An antibody Fv against a Bacillota Nudix hydrolase domain

A loop tryptophan, grouped with a tyrosine and several aliphatic side chains, marks the site on this target, a Nudix hydrolase domain-containing protein from Bacillota. All structures and binding effects described here came from computation, and none is an experimental finding.

Target sequence: MKRDFAVAVKAIIVNKDKVLLLHRSKKEMESSYINRREPWDLPGGGLRFFENCPNGLLREIEEETGIIAKIIEPFNVYDVIKSNIHLTIITYICECDTYNVYLSSEHDAFYWLTLDEVRNSNIPKWLKREFEAALKKLK

Starting Fv: VH: QVQLQESGAEVMKPGASVKISCKATGYDLEYYKMEWMKQRPGGGLEYIGEIQPFFGITYYNEKFKGKATFTADTSSNTAYMQLSSLTSEDSAVYYCARLNGSQEYWGQGTTLTVSS VL: DIELTQSPATLSVTPGDSVSLSCRASQSVGRFLHWYQQKSHEPPRLLIKYASTRASGIPSRFSGSGSGTDFTLSINSVETEDFGMYFCGQSSQRLATFGGGTKLEIK

Here is the predicted structure of the unmutated complex.
């Protein structure tokens, strides 16, 4: 039986009073082994074997969004455990100075959201909590 | 296959209101913003604004605040733009579009003529 | 508002000629400048997105270059189907703006 262990790094990117949310492309969702039904996403992805978390995170952010971000601090760690993979996800609070996004093919939409827009939306509660904490941290 | 189908041409009198529809097929309108543009004869495109249905967010070019109002009906997968207090300056072709991402989708355009 | 100025206003050419169209922004838009073709009674057709990325299905004779404030659309060996209007648009700010266009017409 094959069982893999992997680490992913994700970014809550803040610019002024807004956070960045991505929408996964249909092809990306259909090919996902971890979660085929969740359309909402944060910039980030899997670490390469010889790559540390900060470098992997900045690489993934730039590849997926075109943003050159500044890492502020690690924020949260959680796990997704399936029969053939254990994925540990490390979330970071990041900052940038632009609203301009150049999407890769993994995502087909993006949104810059204020705290009120986050609170009044139907995005998953875990995203709301992370966005609220990041926006409060960088007040 | 993604398509945006706008409502047909309109001829209106000054002072009236009109509601232009934009029906999306091939995707779920709720999760993508819809943008609206105006093009006068022989003129360039003007951005009117956008609606983000999932978040209930609208943005209007200041030039069109009070003139244009965006709504969306996710159950019919249709976005709407209402133009109020029509004048001859509102005579134009109006486009809805989904411009987010690597591909763009444009409605066929709705011709509005405002005359006495 | 970011103003986009296109030049020339009109290009008269013979099929087979190569042409360049200019778009200048009143302030930097980075790479967030897009090129469109529009024929009579049709919606705009995306040619180039993000200054230099050719849209799906667009022939390789179309190419874009530039960044910041100065942008060029090049058409190598113009074909009869290429005649029409060309305009640029920017998305670097929430308020998108568009150039006035360049008409490409047969000489």
């Amino acid at each position: 039986m094959k069982r893999d262990f992997a680490v992913a790094v994700k970014a809550i990117i803040v610019n002024k009073d807004k956070v960045l949310l991505l929408h996964r492309s249909k092809k990306e969702m259909e090919s996902s082994y971890i979660n085929r039904r969740e359309p909402w996403d944060l910039p980030g992805g899997g670490l390469r074997f010889f790559e540390n978390c900060p470098n992997g995170l900045l690489r993934e952010i730039e590849e997926e969004t075109g943003i050159i971000a500044k890492i502020i601090e690690p924020f949260n760690v959680y796990d997704v455990i399936k029969s053939n993979i254990h994925l540990t996800i490390i979330t970071y609070i990041c900052e940038c100075d632009t609203y301009n996004v150049y999407l890769s093919s993994e995502h087909d939409a993006f949104y810059w959201l204020t705290l009120d827009e986050v609170r009044n939306s139907n995005i998953p509660k875990w995203l709301k909590r992370e966005f609220e904490a990041a926006l409060k941290k960088l007040k | 296959q993604v398509q945006l189908q706008e409502s047909g041409a309109e001829v209106m009198k000054p002072g009236a209101s009109v509601k232009i529809s934009c029906k999306a097929t091939g995707y779920d309108l709720e999760y993508y913003k819809m943008e609206w543009m105006k093009q006068r004869p022989g003129g360039g495109l003007e951005y009117i604004g956008e609606i983000q249905p999932f978040f209930g967010i609208t943005y209007y070019n200041e030039k069109f605040k009070g003139k244009a109002t965006f709504t969306a009906d996710t159950s019919s997968n249709t976005a709407y733009m209402q133009l109020s207090s029509l004048t001859s300056e509102d005579s134009a072709v109006y486009y809805c579009a989904r411009l987010n991402g690597s591909q763009e989708y444009w409605g066929q355009g709705t011709t509005l003529t405002v005359s006495s | 508002d970011i103003e986009l100025t296109q030049s020339p206003a009109t290009l008269s050419v013979t099929p087979g000629d190569s042409v360049s169209l200019s778009c200048r922004a009143s302030q930097s838009v980075g790479r967030f400048l897009h090129w469109y073709q529009q024929k009579s009674h049709e919606p705009p057709r995306l040619l180039i997105k993000y200054a230099s990325t050719r849209a799906s299905g667009i022939p390789s004779r179309f190419s874009g270059s530039g960044s910041g404030t100065d942008f060029t659309l090049s058409i190598n060996s113009v074909e009869t189907e290429d005649f029409g209007m060309y305009f640029c648009g920017q998305s670097s700010q929430r308020l998108a703006t568009f150039g006035g266009g360049t008409k490409l017409e047969i000489k």

Residues are numbered sequentially along each chain, not by an antibody convention. At the start, the heavy chain's CDR-H1 and CDR-H2 loops lay against target W40 and Y111, while the light chain met the target's N100–Y102 loop.

1. The design with heavy F55R + light Q93L was predicted to bind far more weakly than the start. Heavy F55 had nestled among target L21, W40, Y111, L113, S121 and I123, whereas light Q93 only grazed target N100. The variant could not be placed reliably. Putting a charge into that largely nonpolar pocket was the likelier cause, though the changes were not separated.

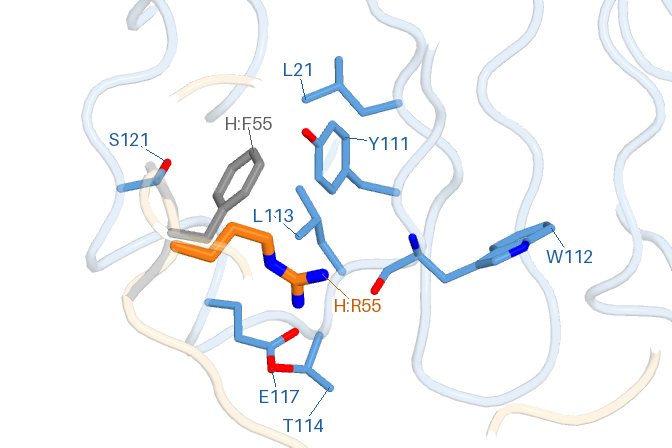
Heavy F55R laid onto the earlier pose near target L21, Y111 and L113, with the old side chain gray, the new one orange and target residues blue. Only one of the repeated predictions is pictured each time, with dashes for its possible hydrogen bonds; some don't hold up in repeat predictions, and the text doesn't count them.

2. Heavy I57Y + light Y50I was predicted to diminish binding greatly. Heavy I57 had rested against target E117; tyrosine lost that contact and only brushed target Y111. Light I50 still met target Y102, but could not offer the ring-to-ring packing available to a tyrosine. Either change may have been costly.

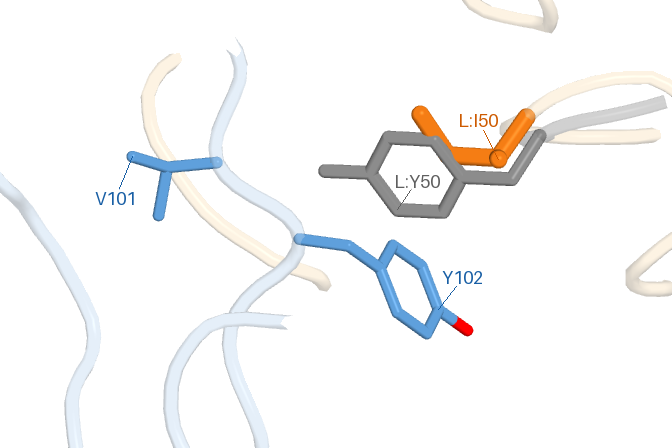
Light Y50I beside target V101 and Y102.

3. With heavy F55S + heavy R98P, predicted binding was much weaker, and no dependable pose emerged. Serine is too small and polar to fill the pocket around heavy F55. Heavy R98 had hardly reached target D108, but proline might have distorted the base of CDR-H3.

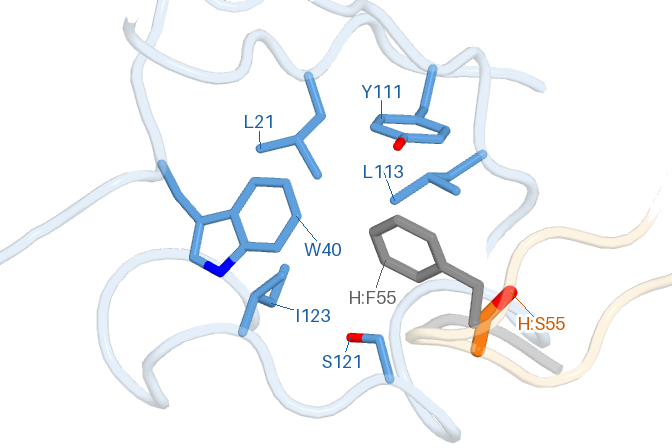
Heavy F55S among target L21, W40, Y111, L113 and I123.

4. Heavy F54I + light S92A was predicted to be very harmful. Heavy F54 had lain against target W40, N122 and I123, while light S92 skimmed target N100. The variant's placement was uncertain, but a branched side chain may be a poor substitute for a flat ring beside tryptophan.

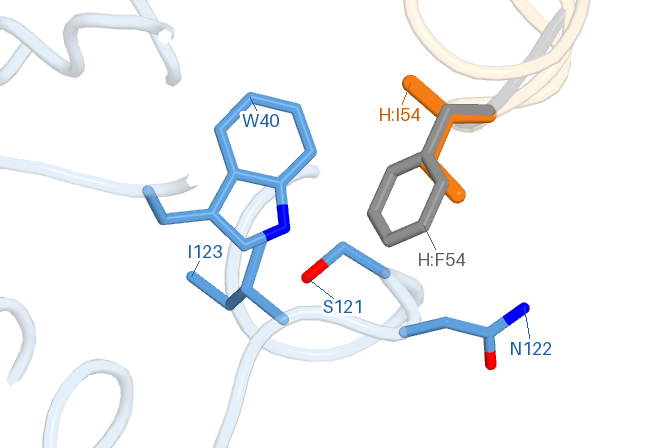
Heavy F54I next to target W40, N122 and I123.

5. Light R31P + light L95T was predicted to be harmless, with binding about unchanged. Light 31 lost a marginal touch on target Y102, and light 95 had no lasting contact in either form. Heavy Q52 gained a hydrogen bond to target Y111 without evident benefit. The start remained the best design so far.

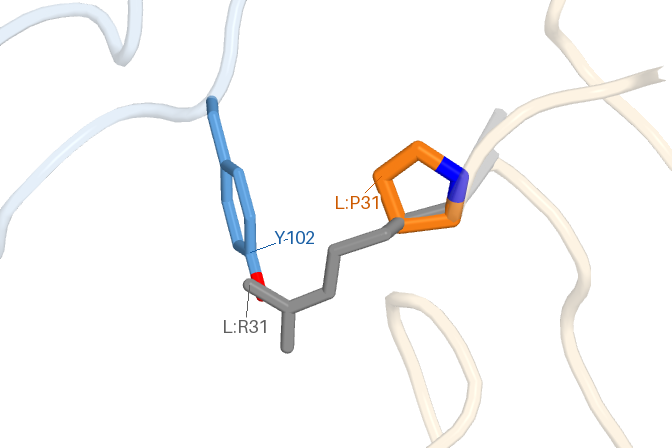
Light R31P near target Y102.

6. The design carrying heavy F54L + heavy N100T was predicted to bind much worse. It removed the ring beside target W40 and altered heavy N100, which had packed against target A109 and F110. No trustworthy pose resulted. This second aliphatic replacement again suggested that heavy 54 favors a ring, although neither was tested alone.

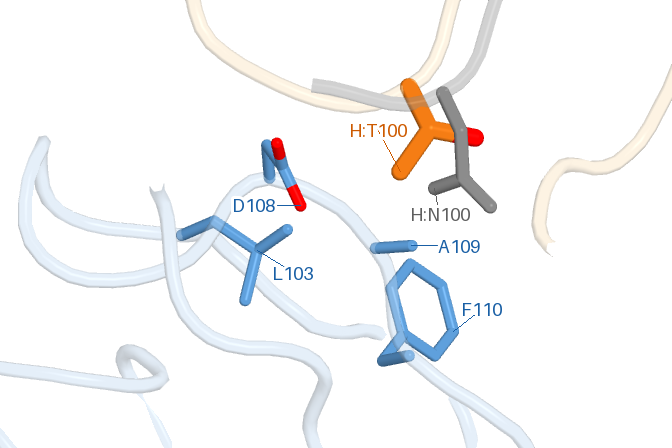
Heavy N100T near target D108, A109 and F110.

7. Predicted binding was far weaker with heavy Y32N + light F32N. Heavy Y32 had covered target H23, D108 and A109 and hydrogen-bonded to D108; light F32 had leaned on target N100 and V101. The complex could no longer be modelled with confidence, plausibly because short amides replaced broad packing surfaces on both chains.

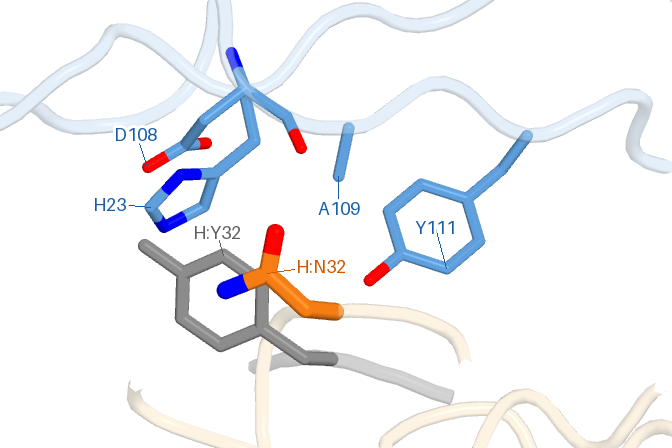
Heavy Y32N with target H23, D108, A109 and Y111.

8. Heavy K33R + heavy S102Q was predicted to boost binding. Heavy K33 had scarcely touched target Y111, and heavy S102 had no stable contact. Arginine now hydrogen-bonded to the backbone of target F110, and glutamine to that of target L103. Heavy Y32 also gained a backbone hydrogen bond to target Y111. Longer polar side chains apparently reached main-chain groups that had been out of range. Both changes were carried forward.

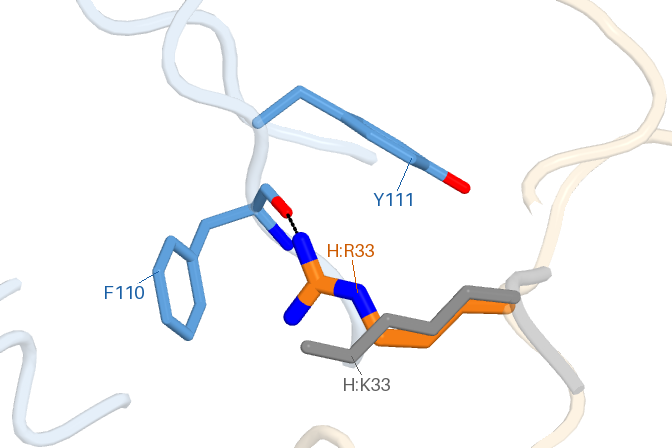
Heavy K33R beside target F110 and Y111.

9. Adding heavy Q52I + heavy Q103E gave a design predicted to bind more tightly. Isoleucine packed against target Y111 as glutamine had, perhaps offering the ring a better nonpolar partner. Heavy 103 made no persistent contact before or after. Meanwhile, heavy Y32 lost its packing on target H23 and its backbone bond to target Y111, and heavy N100 left target A109. The contacts therefore did not readily explain the gain, but this became the best design so far.

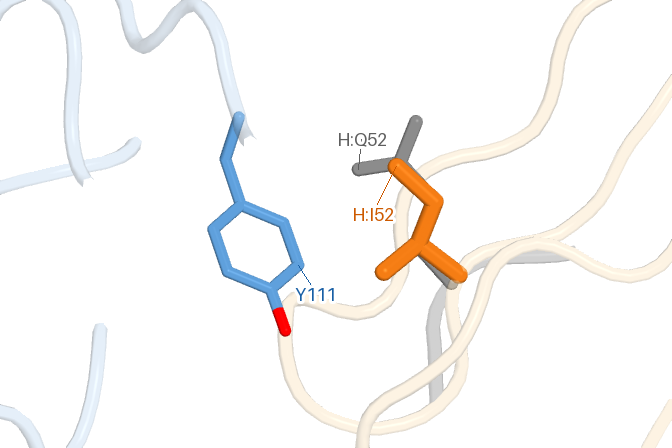
Heavy Q52I against target Y111.

10. Heavy I57K + light S91T was predicted to bind far worse than design 9. Lysine kept the packing on target E117, added a salt bridge to it and hydrogen-bonded to the backbone of target W112, but also came near the like charge of target K18. Light 91 still only grazed target N100, and heavy Y32 regained target H23. Repulsion or the cost of stripping water from lysine may have outweighed the new bonds.

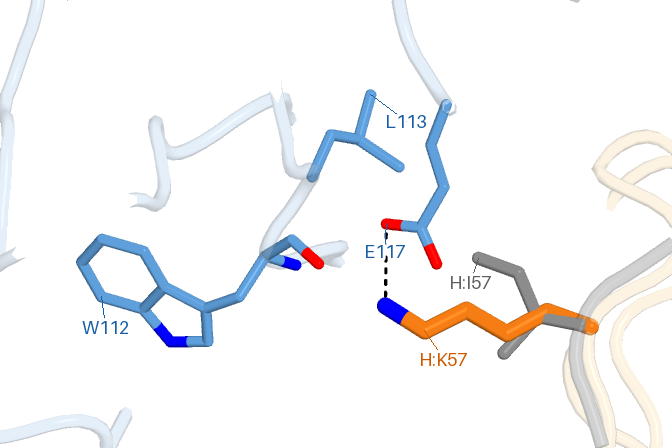
Heavy I57K with target W112, L113 and E117.

11. Heavy I57K + light T53V was predicted to diminish binding sharply. The salt bridge to target E117 formed again, this time without the close approach to target K18. Light 53 stayed at the fringe of target Y102, and heavy Q102 gained packing on target S104. With lysine common to two large setbacks, and tyrosine present in another, heavy 57 seemed to prefer compact, nonpolar isoleucine.

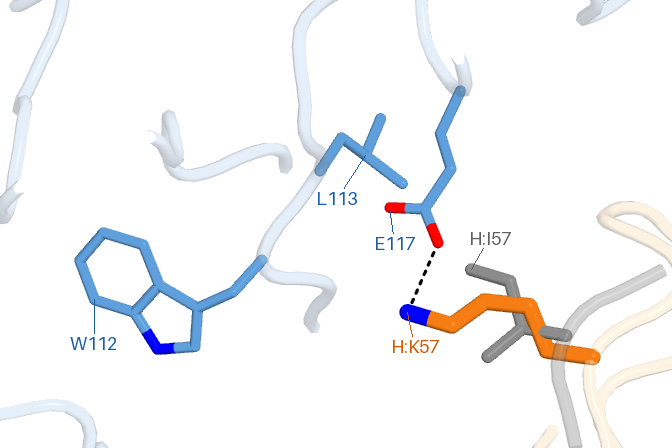
Heavy I57K near target W112, L113 and E117.

12. Heavy M34T + heavy N100Y was predicted to be helpful relative to design 9. Heavy 34 had no regular target contact in either form, and heavy 100 gave up a faint touch on target F110. The contacts left the gain unexplained; an effect on the antibody's own loop shapes was possible. Both changes were kept.

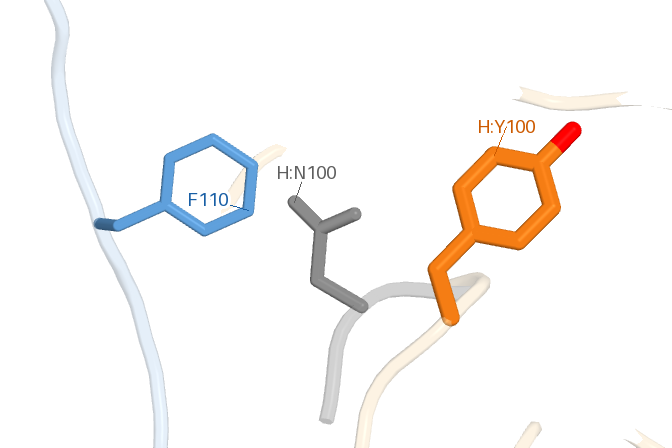
Heavy N100Y near target F110.

13. Against design 12, heavy F55D + light S92A was predicted to bind much more weakly, and its pose was unresolved. Aspartate would put a charge into the nonpolar pocket that heavy F55 had filled. Light S92 had by now formed a backbone hydrogen bond to target N100, so its replacement may also have mattered.

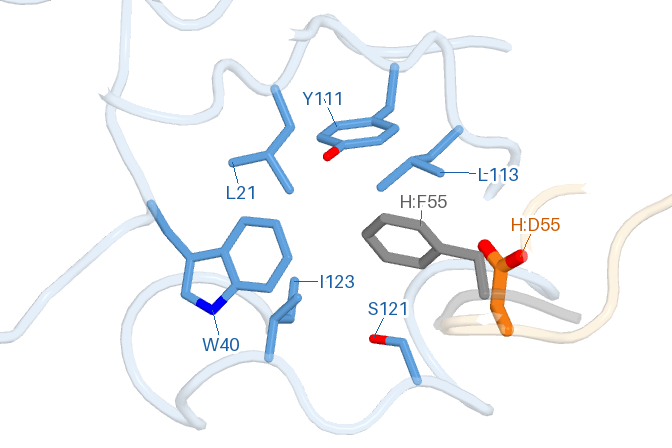
Heavy F55D laid onto the earlier pose among target L21, W40, Y111 and L113.

14. Heavy Y32R + heavy F55Y was predicted to be strongly harmful and yielded no convincing pose. The first change removed the ring that packed against target D108 and A109 and hydrogen-bonded to D108. The second kept a ring but added a hydroxyl that the pocket might not accommodate. Their shares of the loss could not be told apart.

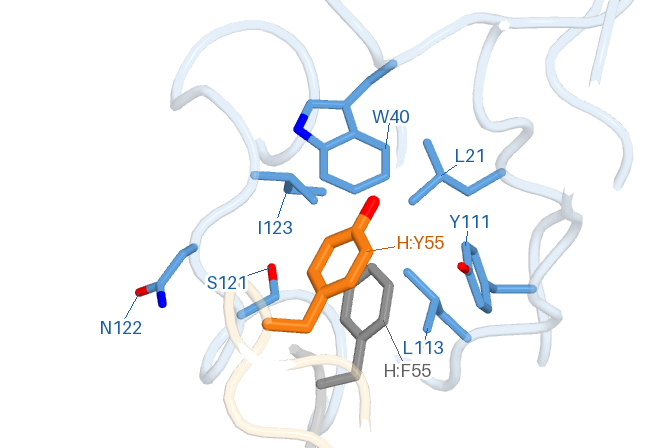
Heavy F55Y among target L21, W40, Y111, L113 and I123.

Design 12 was the best overall, with a confidently modelled interface and predicted binding far stronger than at the start. It carried heavy K33R + M34T + Q52I + N100Y + S102Q + Q103E, with the light chain unchanged.

Final Fv: VH: QVQLQESGAEVMKPGASVKISCKATGYDLEYYRTEWMKQRPGGGLEYIGEIIPFFGITYYNEKFKGKATFTADTSSNTAYMQLSSLTSEDSAVYYCARLYGQEEYWGQGTTLTVSS VL: DIELTQSPATLSVTPGDSVSLSCRASQSVGRFLHWYQQKSHEPPRLLIKYASTRASGIPSRFSGSGSGTDFTLSINSVETEDFGMYFCGQSSQRLATFGGGTKLEIK

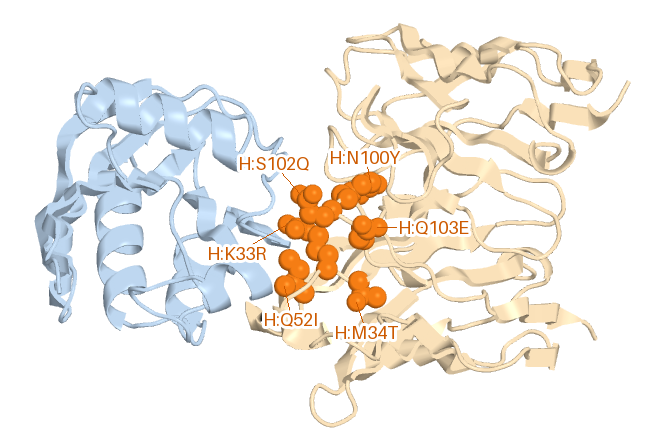
The final complex, with the target pale blue, the binder pale orange and the side chains that differ from the start as orange spheres.

The predictions favored an aromatic core: phenylalanines at heavy 55 in the nonpolar pocket and heavy 54 beside target W40, with tyrosines at heavy 31 against target H23 and W40 and heavy 32 at target D108. Light F32 and Y50 covered the target's N100–Y102 loop. Around these, the preferred design had isoleucines at heavy 52 and 57, and long hydrogen-bond donors at heavy 33 and 102 reaching the target's backbone. Since changes always came in pairs, individual preferences remain inferences. The predictions argued against charged or polar groups at heavy 55, trading away interface rings, and giving up heavy I57 for a salt bridge.